Interviewer: What surface does the binder cover on this target, a DUF1858 domain-containing protein?

Designer: A largely hydrophobic patch, where two exposed phenylalanines, a proline, a methionine and a tyrosine lie beside a glutamate and a lysine. Every structure and outcome here is computed, so statements about binding are predictions, not measurements.

Interviewer: The target sequence is MPKITKDTTLAEILKYSEAEKILAKYNLPCLGCPFAKFEMENLKIGEVCKMYNIDLKNLLKELNKIYSK

The starting design, an 89-residue minibinder, is SLSEEFRIKMIELYFKLYLSMEEPDSEAIMREAAMRLALYAEGDERLIERAMREARRRLSREQKRVWREHGGRFLRFIREELEEYRRRQ

Backbone model:
């Protein structure tokens, strides 16, 4: 599994079901809202974190810890 | 913070996405779109006006119809979301 970086899209991260719980823990935007599909497919996690002032470093650490095998 | 050029591009993008939605008369959809415009504008109504003016030069026939029919109400939601953004600052 490739390492998750600031340039990884939300869609790639959300292929892994445990990722949703981690993203929700960091208060990422509503995944069920009318623009969610576009945002998941086109926005990178780094862009989302910068926009919503989310702790990118810790988020990436948690995501990569779960998927490092 | 994000560059002005990037913010204008995102405002144009969400504006055009709204005009392409299946239910452009939905208040929920209008508000979600308006919130994103206000967020990328960082509360600056003039940036939204500029971005929308540029986007309107290249709208499809269907997008133009949606703007004519629903644009007045959408502008009200934009004003509300701008006020909400500024209040939270």
């Amino acid at each position: 599994m490739p390492k998750i970086t600031k340039d990884t899209t939300l869609a790639e991260i959300l292929k892994y079901s445990e990722a949703e719980k981690i993203l929700a823990k960091y208060n990422l935007p509503c995944l069920g809202c009318p623009f969610a599909k576009f945002e998941m497919e086109n926005l990178k996690i780094g862009e989302v974190c910068k926009m919503y002032n989310i702790d990118l470093k810790n988020l990436l650490k948690e995501l990569n810890k779960i998927y490092s095998k | 913070s994000l560059s002005e050029e990037f913010r204008i591009k995102m405002i144009e993008l969400y504006f055009k996405l709204y005009l392409s939605m299946e239910e452009p008369d939905s208040e929920a959809i209008m508000r979600e779109a308006a919130m994103r415009l206000a967020l990328y504008a960082e509360g600056d109504e003039r940036l939204i006006e500029r971005a929308m003016r540029e986007a309107r030069r290249r709208l499809s026939r269907e997008q133009k119809r949606v703007w004519r029919e629903h644009g007045g109400r959408f502008l009200r939601f934009i004003r509300e979301e701008l006020e909400e953004y500024r209040r939270r600052q």

What does A33F do in the binder's second helix?

Designer: It is predicted to weaken binding. A33 rests against target F35, and the phenylalanine variant has no reliable modelled placement. A ring may be too bulky for that gap.

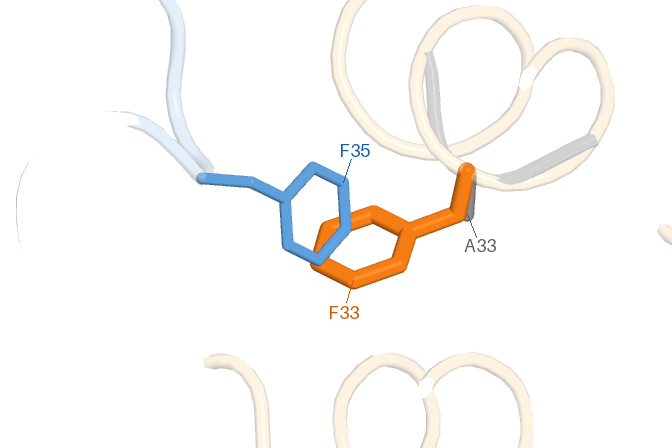
A33F is overlaid on the earlier pose by target F35, with the old side chain gray, the new one orange and target residues blue, as in all close-ups. Throughout, dashed lines are the polar contacts of just the one model drawn; some don't hold up in repeat predictions, and the text doesn't count them.

Interviewer: And L2F, in the binder's opening loop?

Designer: It scores level with the start. Leucine touches target K50 and phenylalanine also reaches E47, but the extra contact brings no evident benefit.

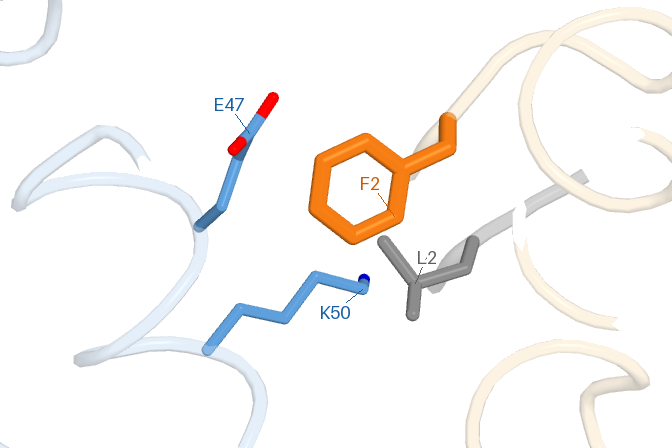
L2F is shown with target E47 and K50.

Interviewer: What about L2E/E32V?

Designer: The pair scores below the start. It replaces the leucine against target K50 and the second-helix glutamate against target P34 and F35. The new pose is uncertain, and neither mutation can be singled out.

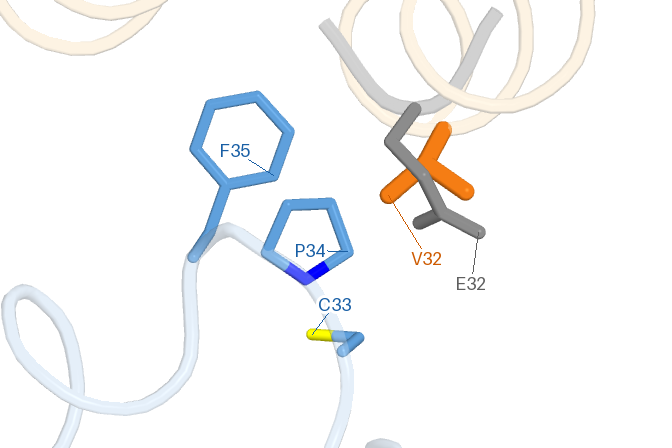
E32V is shown near target C33, P34 and F35.

Interviewer: How does L39V fare?

Designer: Predicted binding is about unchanged. Binder L39, in the second helix, meets target M51 and Y52. Where the smaller, branched valine would sit is unclear.

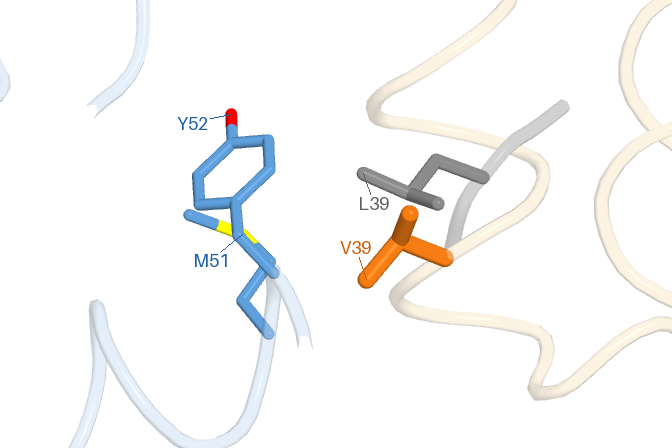
L39V is shown beside target M51 and Y52.

Interviewer: And Y14M, in the first helix?

Designer: That is predicted to strengthen binding, and it becomes the current lead. Tyrosine contacts target F35 and F38 and hydrogen-bonds to E39. Methionine gives up that bond but keeps both rings, which its flexible chain may fit more comfortably. Binder L2 and F6 also gain contacts.

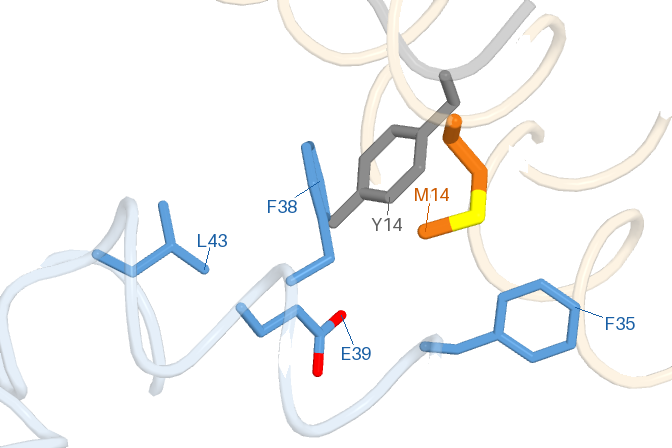
Y14M is shown among target F35, F38, E39 and L43.

Interviewer: What happens when R36M is added?

Designer: The variant scores far below the current lead, with no dependable pose. Binder R36 lies against target P29 and F35 and forms a salt bridge with E39. Methionine can mimic arginine's greasy stem but not its charged tip, which probably explains the loss.

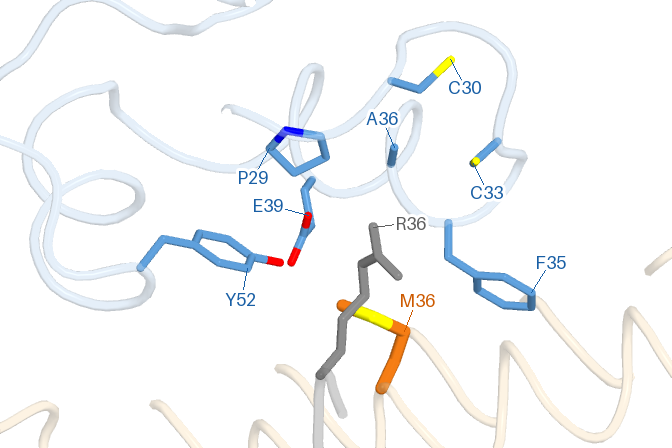
R36M is shown amid target P29, C30, C33, F35, A36, E39 and Y52.

Interviewer: And its neighbor, with M35L?

Designer: Predicted binding weakens. Binder M35 only grazes target Y52, and the leucine variant cannot be placed reliably, so the contacts offer little explanation.

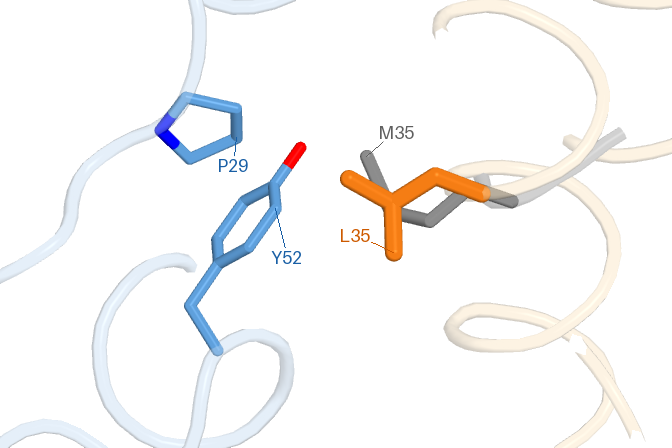
M35L is shown near target P29 and Y52.

Interviewer: How about E32L/Y40A?

Designer: That is predicted to weaken binding greatly, and the pose is doubtful. In the lead, binder E32 touches target F35, while binder Y40 contacts target F38 and M51 and hydrogen-bonds to E39. Alanine could hardly replace that tyrosine, though either mutation may contribute.

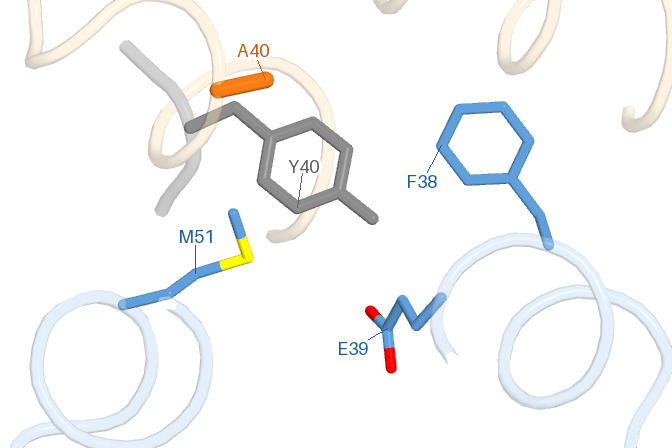
Y40A is shown with target F38, E39 and M51.

Interviewer: What does L39A do?

Designer: It scores above the current lead and takes its place. Alanine keeps target Y52 while losing M51 in this model. Meanwhile binder M35 reaches target P29, and binder R36 hydrogen-bonds to the backbone of target C30. A smaller side chain may let the helix settle closer, with valine perhaps not small enough.

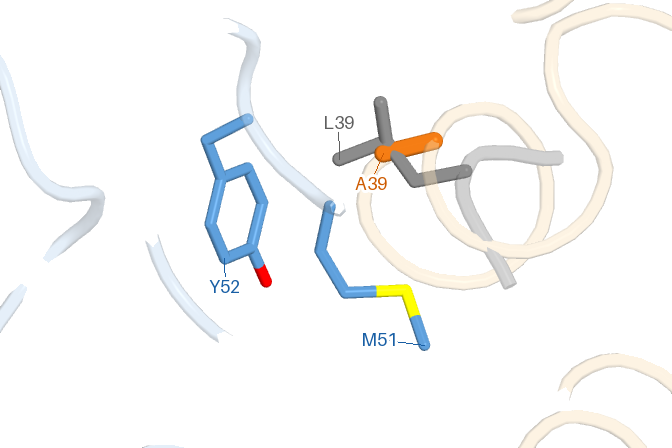
L39A is shown against target M51 and Y52.

Interviewer: And E32R?

Designer: Predicted binding falls sharply. Glutamate leans on target F35, whereas arginine finds no lasting partner, and binder L2, F6 and M10 each lose a contact. Both earlier variants that replaced E32 also scored lower, though with second mutations. The glutamate may help position the helix.

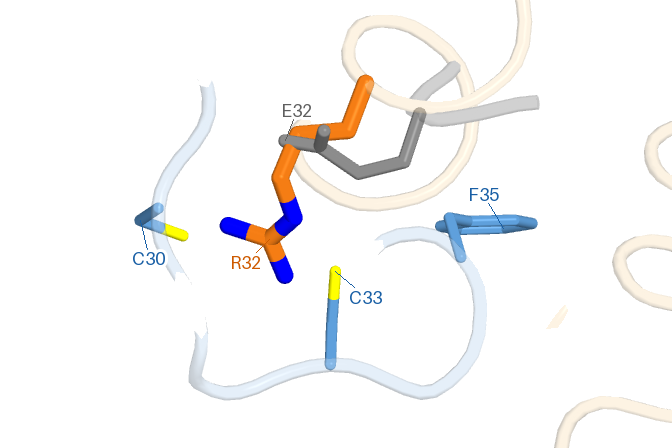
E32R is shown near target C30, C33 and F35.

Interviewer: What about M10L, in the first helix?

Designer: It scores about the same, so the lead keeps methionine. Both side chains touch target F38, L43 and M51, suggesting that either can fill this hydrophobic spot.

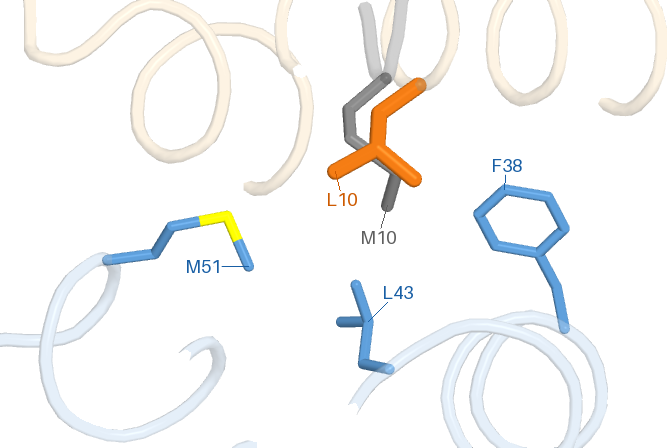
M10L is shown among target F38, L43 and M51.

Interviewer: And R7L, a turn earlier?

Designer: Weaker binding is predicted. Arginine just brushes target K50 and M51, and leucine makes no consistent contact. Binder L2 and F6 shift away from target E47, K50 and M51 toward other partners, so the effect may be indirect.

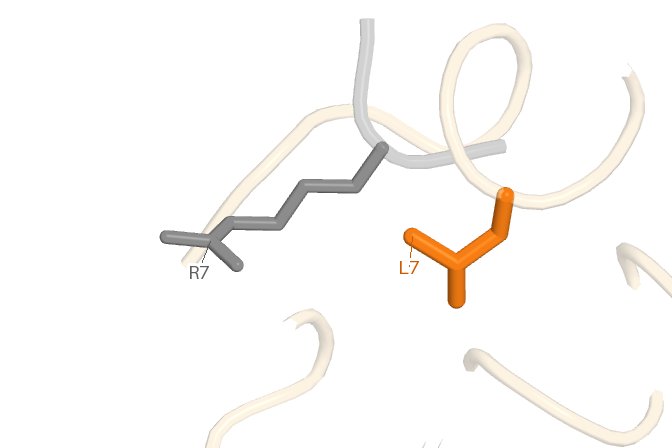
R7L is shown with the old binder overlaid on the new pose and no target residue near enough to draw.

Interviewer: How does L13R/E42Y come out?

Designer: It scores above the current lead, and both mutations carry forward. In the first helix, R13 keeps leucine's contact with target F38 and adds a hydrogen bond to target N42. In a binder loop, Y42 reaches target M51, where glutamate had no regular partner. Either could supply the gain.

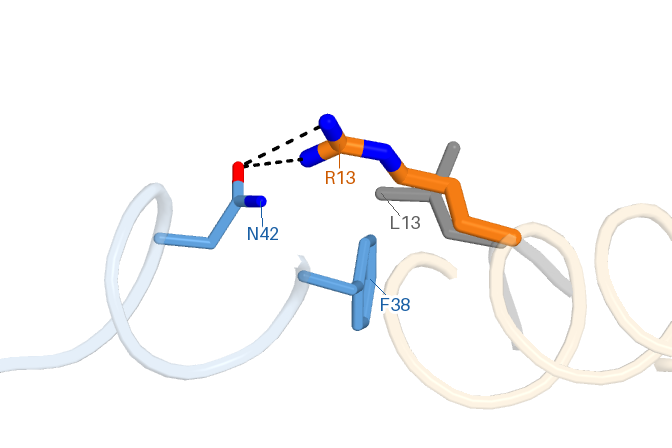
L13R is shown beside target F38 and N42.

Interviewer: What about A39G?

Designer: A large drop in binding is predicted. In this lead, alanine touches both target M51 and Y52, while glycine scarcely reaches M51. Binder Y85 also loses its hydrogen bond to the M51 backbone. The site seems to favor a methyl group over none, and glycine may loosen the helix too.

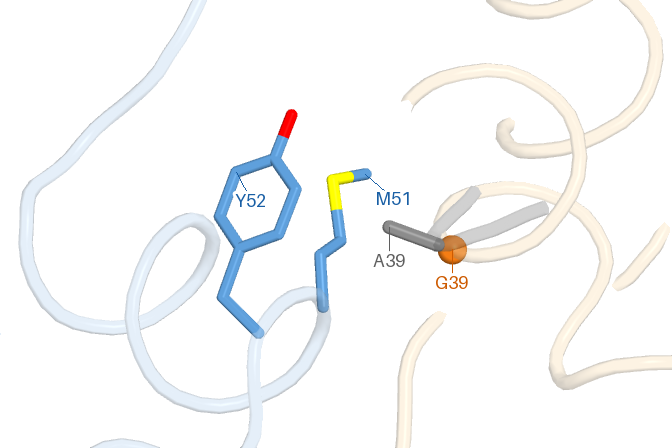
A39G is shown next to target M51 and Y52.

Interviewer: And A33V/Y40K?

Designer: Together they score below the current lead. Valine still meets target F35. Lysine keeps target M51 and trades tyrosine's hydrogen bond to E39 for a salt bridge, but loses F38. The missing ring, crowding by valine, or both could be responsible.

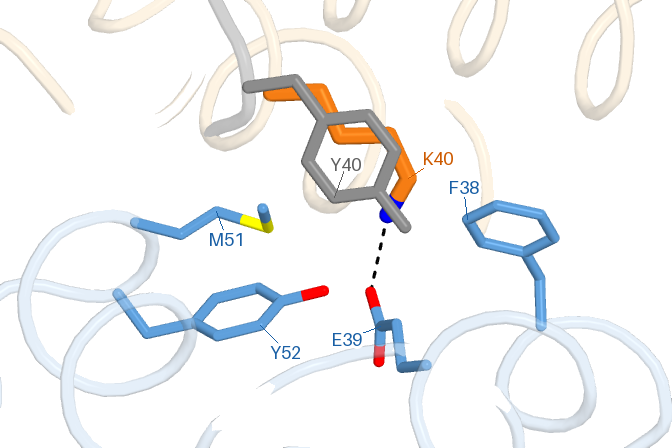
Y40K is shown with target F38, E39, M51 and Y52.

Interviewer: What does R13L/M14L do?

Designer: It is predicted to weaken binding markedly. Binder position 13 keeps target F38 but loses the hydrogen bond to N42. At position 14, leucine touches only target F35, where methionine spanned both phenylalanines. Their separate effects are unknown.

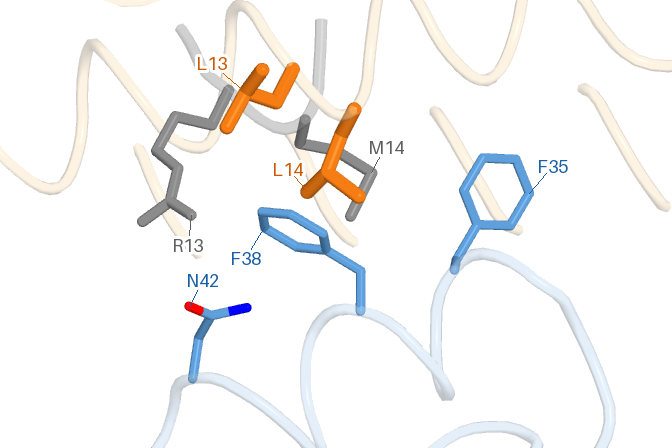
M14L and R13L are shown against target F35, F38 and N42.

Interviewer: And Y40N/Y42R?

Designer: That variant lands far below the current lead. Asparagine preserves the hydrogen bond to target E39 and the M51 contact, but not F38. Arginine gives up tyrosine's contact with M51 and brings positive charge near target K50. Lost aromatic surface and repulsion are both plausible causes.

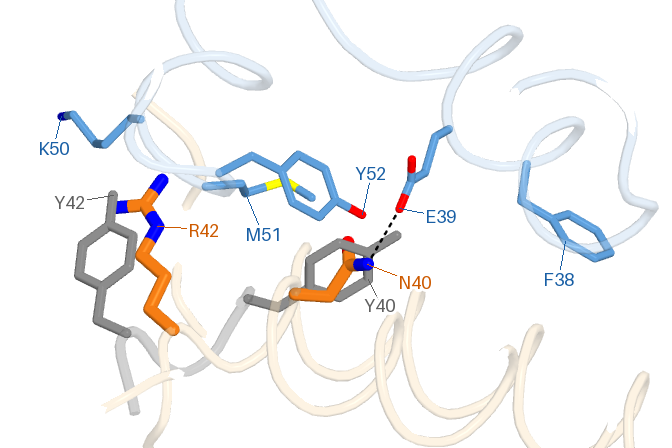
Y40N and Y42R are shown near target F38, E39, K50, M51 and Y52.

Interviewer: How about P24A, in a binder loop?

Designer: Predicted binding hardly moves, and the lead stays. Neither proline nor alanine engages the target there.

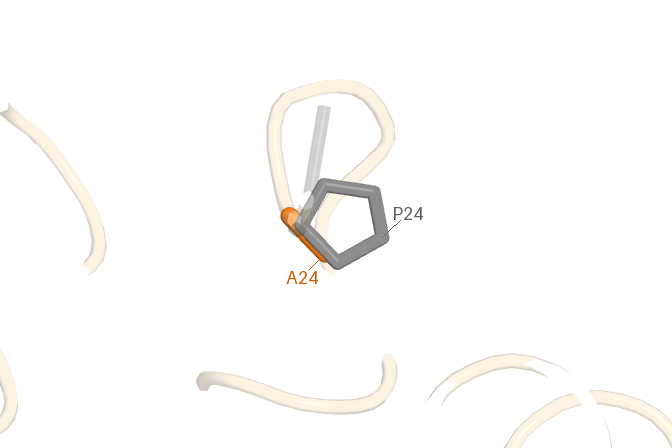
P24A is shown with no target residue close enough to draw.

Interviewer: And M10L/G72E?

Designer: The pair is predicted to strengthen binding and becomes the lead. Leucine keeps target F38 and L43 and exchanges N42 for M51. Binder S1 gains a backbone hydrogen bond to target E47, and binder Y42 reaches target K50. Position 72 stays off the interface, though glutamate might steady the fourth helix better than glycine. M10L alone was neutral in an earlier lead, so the credit is unresolved.

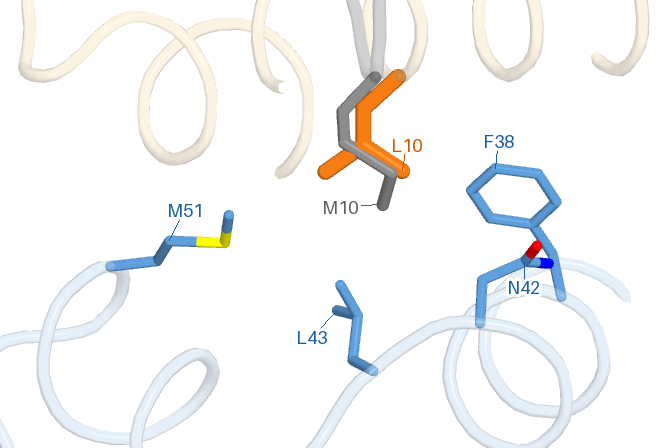
M10L is shown with target F38, N42, L43 and M51.

Interviewer: Which design is best overall?

Designer: That one, which scores far above the start and has a confidently modelled interface. It carries M10L/L13R/Y14M/L39A/E42Y/G72E, and its sequence is SLSEEFRIKLIERMFKLYLSMEEPDSEAIMREAAMRLAAYAYGDERLIERAMREARRRLSREQKRVWREHGERFLRFIREELEEYRRRQ

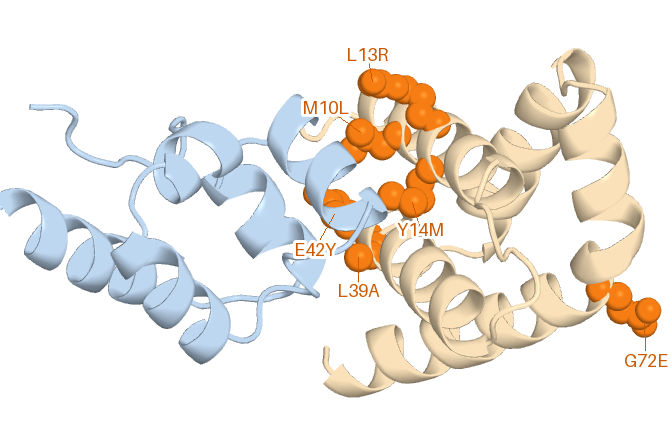
The whole final complex shows the target in pale blue, the binder in pale orange and side chains changed from the start as orange spheres.

Interviewer: So what does this target want from a binder?

Designer: The predictions favor hydrophobic cover for target F35 and F38, with methionine at binder position 14, supported by L17, and leucine or methionine at 10. Around target E39 they favor binder R36 for its salt bridge and Y40 for its ring and hydrogen bond. Alanine suits binder positions 33 and 39, where space looks tight. At the edges, binder R13 and Y42 are favored as a pair, reaching target N42 and M51.

They disfavor a bulky ring at binder position 33, glycine at 39, and methionine in place of R36. Binder R7, E32 and M35 are best kept despite their modest contacts. Positive charge near target K50 and removal of the binder's Y40 ring also look risky, although that evidence comes only from paired mutations.